# Varying a minibinder against 5-formyltetrahydrofolate cyclo-ligase

The target was 5-formyltetrahydrofolate cyclo-ligase, an enzyme of folate metabolism, from Eubacteriales. Its site spanned strands, helices and loops, mixing hydrophobic side chains with charged ones.

Target sequence: MKDKRELRKEALNIRKGLSEEEIIEKSKLITEKLISLDGFYNSKCVMAYMDFKNEVMTRFLIEHCLNLGKIVALPLIDCVDGVKKIFPYELTNQEGCLKPGTYGILEPVKEFSRKIDPKDIDLVVVPGVAFDVKGGRIGYGAGYYDIFLREVRKDCLKIGIAFDIQVFPSIPKEEHDILMDAVVTENEIYF

The starting binder, with 64 residues and three helices: MTEEEKYKDEKIFLLFFVRFAIGMVPDKEKVKELTEVFPKVLEPNVNLKKLYNEFKKILDEAEF

Predicted complex (target, then binder):
């Protein structure tokens, strides 16, 4: 079995092989499967992410959540005591609430969006580089979601989303790794 | 979704996108580049597609 570093590199290279059209089409299919879950239907506050470097696109999911009146949280990364951590902030759909300041508007999201208590989140959509069929996840190596997911409620659903080519029969796991409750791909939902 | 509806929301999405990226990128010179471009998102009549491509170019040059 390849170690996490080797598998991360392999999975990222495989994902780079997807065309932009494939990413869009597969991301729509993933959204359709995710929104079909009872856990999604029952969720009032959903934490998503903004897709980065060929990740599953979340724009369709986020727009669907907003149209249903769900609260959407998105991650910001800040440094606390020398450690970078994820903090969830509410995505607001308010025109004109954002104004330029005279100097360095480095924190407009913080100024105009409220911080969400992780204990209020009902479902987290979790990105990753690789997953396995039992909910194992390999991220980008910095541990942001590994730390963050320890702060949500135990009954908060942790749903990994990925392209099916990123899902393996098994990946290396550490004793304290947090498992996804499900992994959703364009082809399958792995429970 | 119409083009006008899409553009209505694009500014807030871009703000979250870039703000997350600023936190992710370890290279301090790239963080400086993102930080200098970031306020342009708030300018009136900004071309958000061009600005997104500018941020993406900086991020493609950054290593993680």
């Amino acid at each position: 079995m390849k170690d996490k570093r080797e598998l991360r590199k392999e999975a990222l290279n495989i994902r780079k092989g997807l065309s932009e059209e494939e990413i869009i089409e597969k991301s729509k299919l993933i959204t359709e499967k995710l929104i079909s879950l009872d856990g999604f239907y029952n969720s009032k506050c959903v934490m998503a992410y903004m897709d980065f470097k060929n990740e599953v696109m979340t724009r369709f999911l986020i727009e669907h959540c907003l149209n249903l009146g769900k609260i959407v949280a998105l991650p910001l990364i800040d440094c606390v005591d020398g450690v970078k951590k994820i903090f969830p902030y509410e995505l607001t759909n308010q025109e004109g609430c954002l104004k330029p300041g005279t100097y360095g508007i480095l924190e407009p999201v913080k100024e105009f969006s409220r911080k969400i208590d992780p204990k209020d989140i009902d479902l987290v959509v979790v990105p990753g580089v690789a997953f396995d069929v039992k909910g194992g996840r390999i991220g980008y190596g910095a541990g942001y979601y590994d730390i963050f997911l320890r702060e949500v409620r135990k009954d908060c659903l942790k749903i990994g989303i990925a392209f099916d080519i990123q899902v393996f029969p098994s990946i290396p796991k550490e004793e304290h790794d947090i498992l996804m409750d499900a992994v959703v791909t364009e082809n399958e939902i792995y429970f | 979704m119409t083009e006008e509806e899409k553009y209505k929301d694009e500014k807030i999405f871009l703000l979250f996108f870039v703000r997350f990226a600023i936190g992710m990128v370890p290279d301090k010179e790239k963080v400086k580049e993102l930080t200098e471009v970031f306020p342009k998102v708030l300018e009136p009549n900004v071309n958000l597609k061009k600005l997104y491509n500018e941020f993406k170019k900086i991020l493609d040059e950054a290593e993680f």

Nothing was measured in a laboratory: all structures and effects on binding were computed. Each round mutated the best design so far, called the reference, and was compared with it.

## Round 1: F38E and L42H

In the binder's second helix, Phe38 rested on target Leu106 and Pro108, and Leu42 on target Leu98, Ile105 and Pro108. The mutations were expected to weaken the complex and were dropped. The variant could not be placed reliably, perhaps because two polar side chains suited this hydrophobic patch poorly.

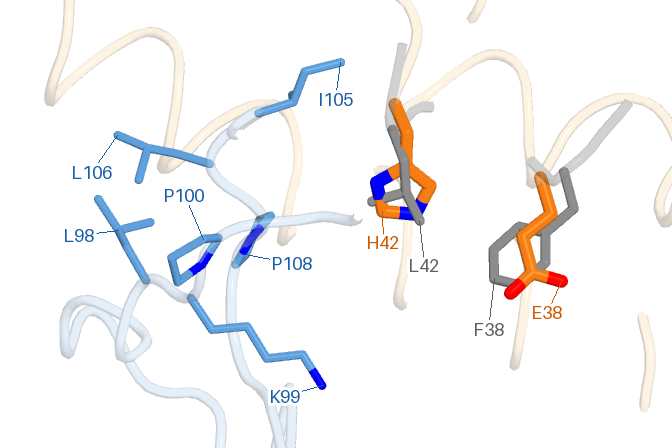
F38E and L42H near target Leu98, Leu106 and Pro108, with old side chains gray, new ones orange and target residues blue. Only one of the repeated predictions is pictured each time, with dashes for its possible hydrogen bonds; the text follows the consensus of the predictions, so the two can differ.

## Round 2: L15H and R19I

In the binder's first helix, Leu15 only grazed the target, while Arg19 formed salt bridges with target Asp78 and Glu107 and hydrogen-bonded to Ile77's backbone. With both replaced, the target was predicted to be held far more weakly, so the reference stayed. No dependable pose emerged; losing arginine's polar links was a plausible cause.

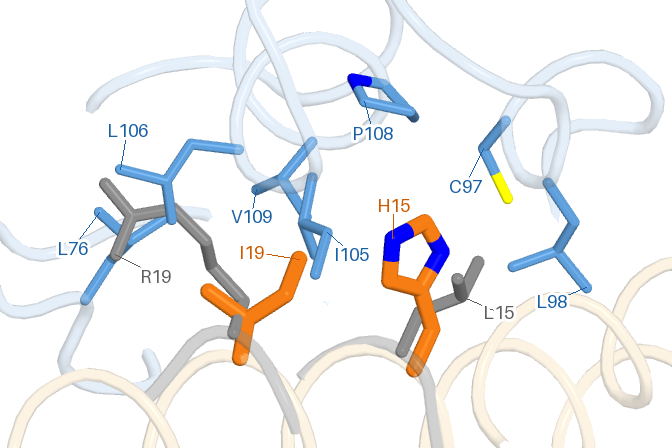
L15H and R19I near target Leu76, Leu98 and Val109.

## Round 3: F17Q and T35W

Binder Phe17 lay against target Phe52, and binder Thr35 against target Leu106. In predicted binding, the advantage went to the variant, which became the reference. Gln17 met target Met50 and hydrogen-bonded to Asp51's backbone, Trp35 made only glancing contact, and binder Phe20 gained target Phe52. Glutamine's amide may have helped by making a bond that phenylalanine cannot, though neither mutation was tested alone.

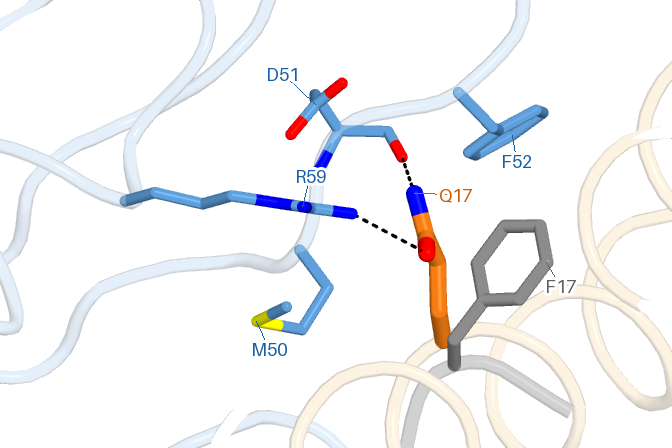
F17Q beside target Met50, Asp51 and Phe52.

## Round 4: F16Y and L42K

Binder Phe16 sat among target Met50, Leu74, Leu91 and Val109; binder Leu42 touched target Tyr103 and Pro108. The pair produced essentially unaltered computed binding and was not kept. Tyr16 retained its neighbors and hydrogen-bonded to target Ser113, while Lys42 merely brushed Tyr103. A gain and a loss may have canceled.

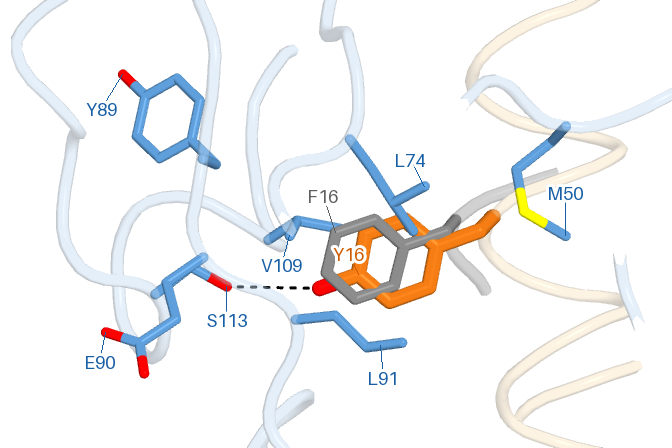
F16Y among target Leu74, Leu91, Val109 and Ser113.

## Round 5: Q17I and F20N

Binder Gln17 bonded to target Asp51, and binder Phe20 nestled against target Phe52, Pro75 and Ile77. These mutations were expected to weaken the complex greatly, and the reference stood. Ile17 touched target Met50 without the hydrogen bond, and Asn20 scarcely reached Pro75 and Ile77. Both losses could have contributed.

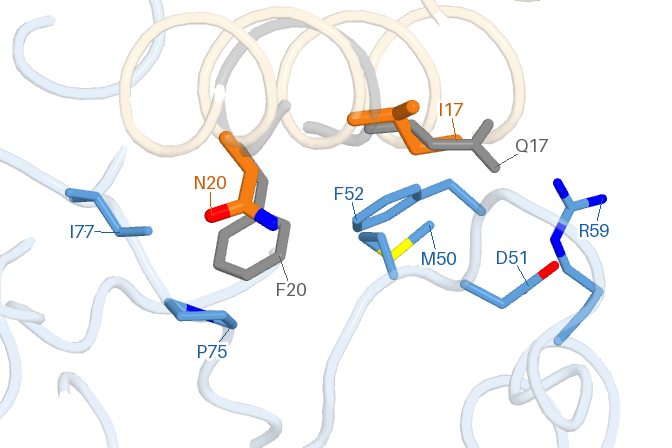
Q17I and F20N near target Asp51, Phe52, Pro75 and Ile77.

## Round 6: F13Q and E43N

Binder Phe13 covered target Met50 and Ile62, while Glu43, in a binder loop, grazed target Tyr103. Adopting the pair would have meant a far weaker predicted hold, so it was dropped. The binder shifted, putting Gln13 against target Ile77 and Lys84 and breaking binder Glu10's salt bridge to target Arg59. Position 13 probably served as a hydrophobic anchor.

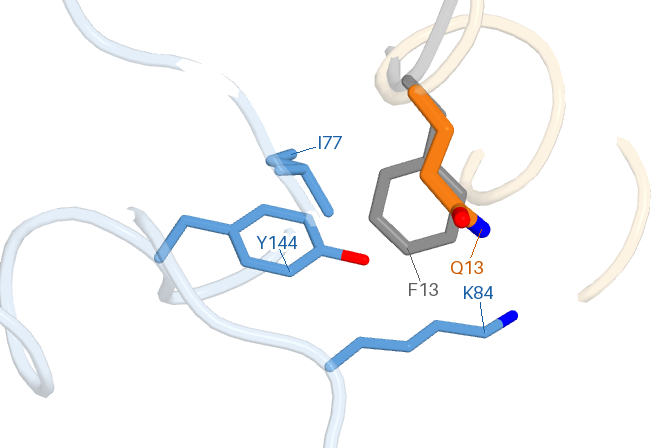
F13Q near target Ile77, Lys84 and Tyr144, with the old binder laid onto the new pose.

## Round 7: I12A and F13R

Binder Ile12 leaned on target Gln94, and binder Phe13 on target Met50 and Ile62. In modelled binding, the reference kept a large advantage. Ala12 made little contact, and the pose moved. Arg13 formed a salt bridge with target Glu63 but approached target Arg59, suggesting that repulsion and lost hydrophobic bulk outweighed the new bridge.

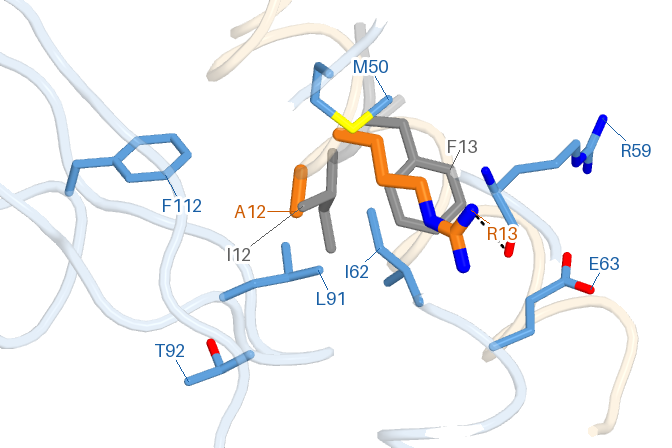
I12A and F13R near target Met50, Arg59, Glu63 and Leu91.

## Round 8: L42R and D60P

Binder Leu42 contacted target Tyr103 and Pro108; Asp60, in the binder's third helix, skimmed target Lys53. The result was far weaker predicted binding, and neither mutation was kept. There was no reliable pose to inspect, but proline may have disrupted the helix while arginine sacrificed hydrophobic contact.

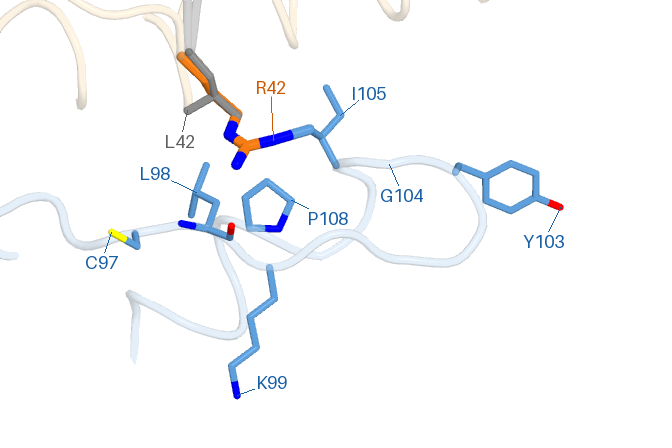
L42R near target Leu98, Tyr103 and Pro108.

## Round 9: F20Y and V37I

Binder Phe20 lay against target Phe52, Pro75 and Ile77, whereas binder Val37 had no lasting target contact. The mutations were expected to leave the complex about as stable, so the reference remained. Tyr20 kept the same partners and Ile37 stayed uninvolved. The site apparently tolerated either aromatic ring, despite some reshuffling of nearby contacts.

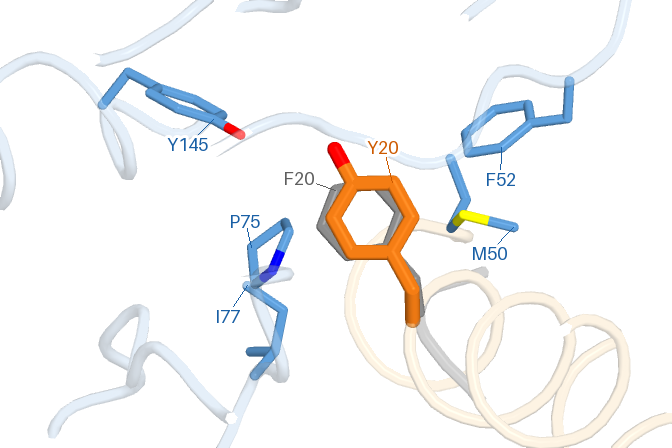
F20Y beside target Phe52, Pro75 and Ile77.

## Round 10: E43N and K56S

Binder Glu43 and Lys56 lightly touched target Tyr103 and Glu20, respectively. With these mutations, the target was predicted to be held more weakly, and they were discarded. Neither new residue made steady contact, and binder Arg19 lost its bridge to target Glu107. The mutated positions' own contacts did little to explain the result.

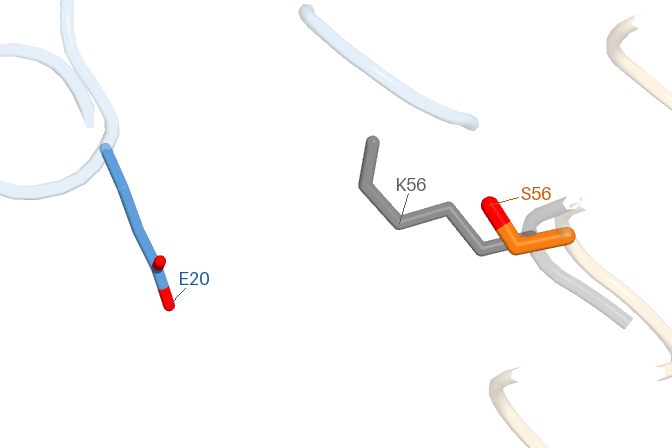
K56S with target Glu20.

## Round 11: D9R and F13L

Binder Asp9 had no stable partner on the target; one helical turn along, Phe13 covered target Met50 and Ile62. Predicted binding favored the variant by a wide margin, making it the reference. Arg9 formed a salt bridge with target Glu63 and lay against Leu66, while Leu13 met target Met50 and Leu91. The pair probably worked by complementing an acidic residue while keeping the anchor hydrophobic, though the credit could not be divided.

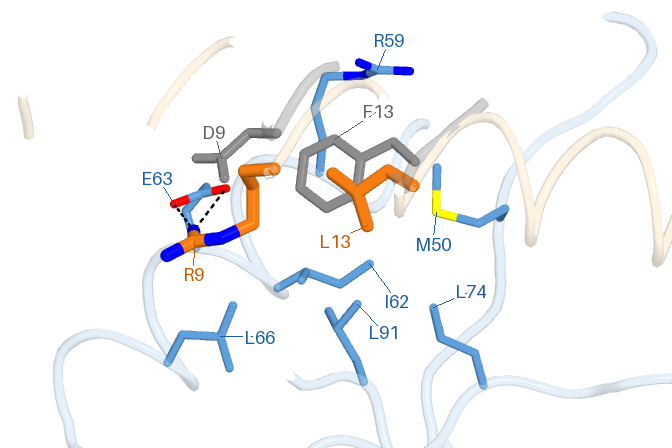
D9R and F13L near target Met50, Glu63, Leu66 and Leu91.

## Round 12: E10I and F20D

Binder Glu10 paired with target Arg59, and binder Phe20 with target Phe52, Pro75 and Ile77. What the mutations produced was far weaker computed binding, leaving the reference in place. No trustworthy pose was found. Removing a salt bridge and pushing a charge into a hydrophobic patch were both likely costs.

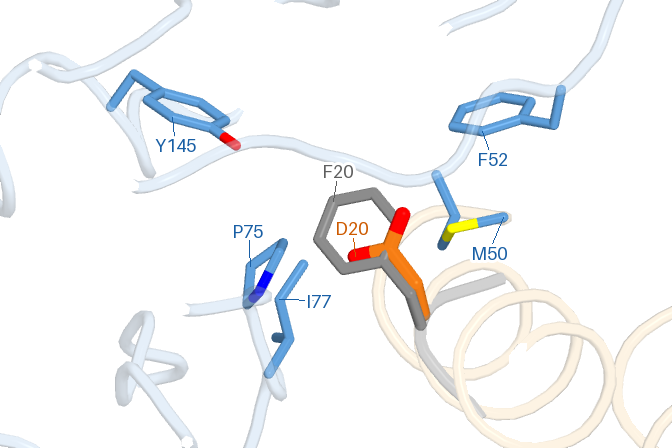
F20D near target Phe52, Pro75 and Ile77.

## Round 13: R19S and F20Y

Binder Arg19 engaged target Leu76, Ile77 and Glu107, next to binder Phe20 on target Phe52, Pro75 and Ile77. The pair was expected to weaken the complex and was set aside. Tyr20 preserved the ring's contacts, but Ser19 made neither the salt bridge nor the backbone hydrogen bond. Since round 9 tolerated tyrosine, the short serine was the likelier cause.

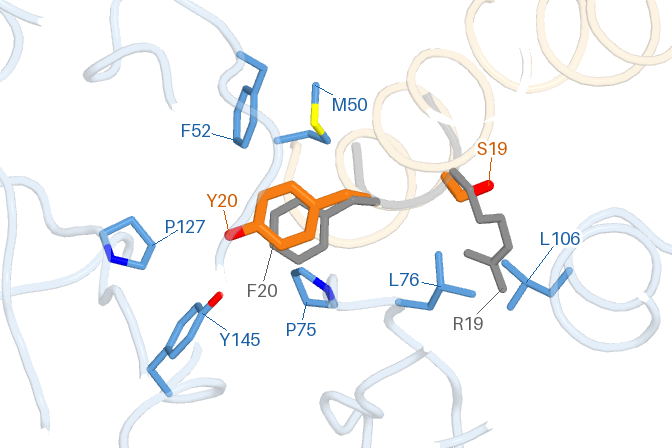
R19S and F20Y near target Phe52, Pro75 and Leu76.

## Round 14: F16L and E43R

Binder Phe16 sat among target Leu74, Tyr89, Leu91 and Val109; binder Glu43 now lacked steady contact. Had the pair been adopted, the predicted hold would have been far weaker. Leu16 retained only Val109, and Arg43 found no partner. Leucine seemed too small to fill the ring's space.

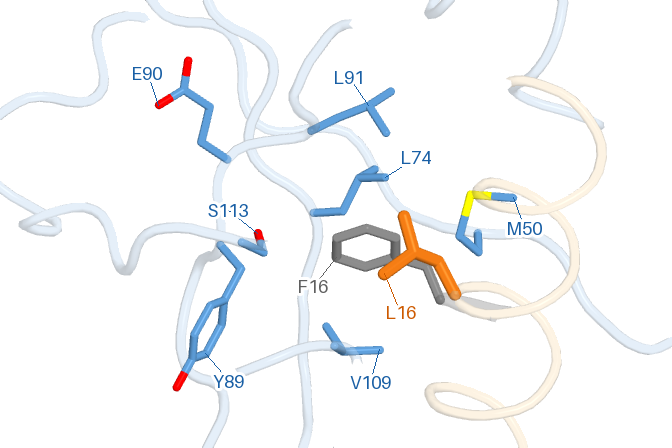
F16L among target Leu74, Tyr89, Leu91 and Val109.

## Round 15: L59M and A62V

Near the binder's C-terminus, Leu59 touched target Phe52, and both Leu59 and Ala62 hydrogen-bonded through their backbones to target Lys53. The variant had the advantage in computed binding and became the reference. Both bonds survived, Met59 also lay along Lys53, and binder Phe55 reached Phe52. Flexible methionine may have fitted this loop better, although valine could also have contributed.

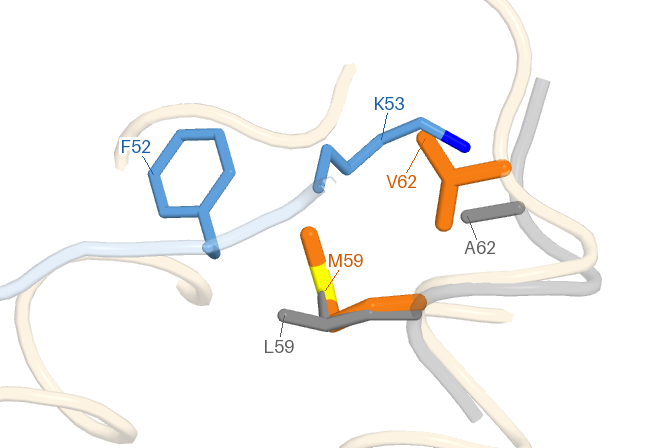
L59M and A62V beside target Phe52 and Lys53.

## Round 16: L13S and F64L

Binder Leu13 contacted target Met50 and Leu91, and the binder's terminal Phe64 contacted target Phe52, Lys53 and Tyr140. The mutations produced far weaker predicted binding and were dropped. Leu64 kept its partners, but Ser13 lost Leu91, and binder Glu10 lost its bridge to target Arg59. That again pointed to a need for hydrophobic bulk at position 13.

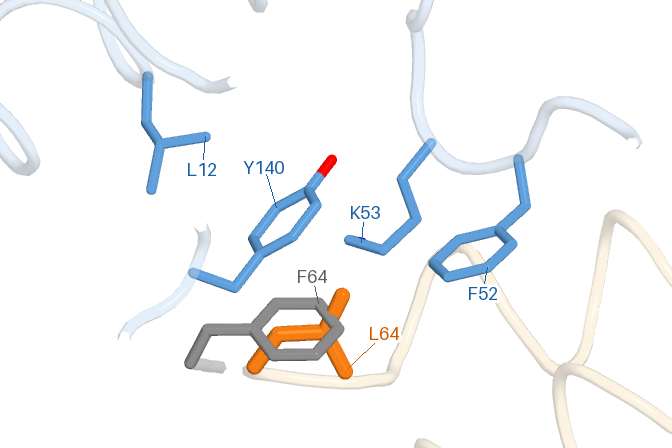
F64L beside target Phe52, Lys53 and Tyr140.

## Round 17: I12R and F20S

Binder Ile12 rested on target Leu91 and Leu98, and binder Phe20 on target Phe52, Pro75 and Ile77. The pair was expected to weaken the complex, so the reference stayed. Arg12 hydrogen-bonded to target Thr92 and Asn93, while Ser20 hardly reached the target. The new bonds apparently could not repay the lost hydrophobic contact.

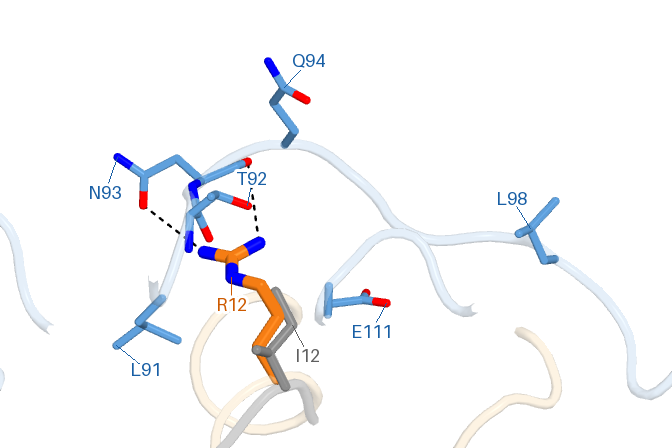
I12R near target Leu91, Thr92, Asn93 and Glu111.

## The best design

The round 15 variant ranked best, with far better predicted binding than the start. It carried D9R, F13L, F17Q, T35W, L59M and A62V.

Final sequence: MTEEEKYKREKILLLFQVRFAIGMVPDKEKVKELWEVFPKVLEPNVNLKKLYNEFKKIMDEVEF

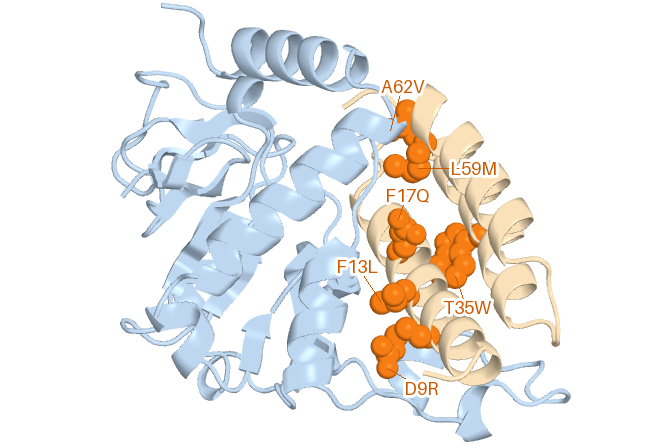
The final complex, with the target pale blue, the binder pale orange and side chains that differ from the start as orange spheres.

## What this target wants from a binder

Because mutations came in pairs, preferences at single positions remained inferences. The predictions favored a hydrophobic stripe along the binder's first helix: leucine or phenylalanine at 13 against target Met50, an aromatic ring at 16 against target Leu74 and Leu91, and another at 20 against target Phe52, Pro75 and Ile77.

Around that stripe, they favored matched polar partners: binder Arg9 with target Glu63, Glu10 with target Arg59, Gln17 with the backbone of target Asp51, and Arg19 with target Glu107 and the Ile77 backbone. Further support came from binder Phe38 and Leu42 on target Pro108, and from binder Met24, Phe55, Met59 and Phe64 around target Phe52.

The predictions disfavored variants with polar or charged replacements for the hydrophobic residues at 13 or 20, a smaller side chain at 16, no arginine at 19, polar residues at both 38 and 42, or proline in the third helix. A new hydrogen bond or salt bridge did not make up for losing an anchor at 13 or 20.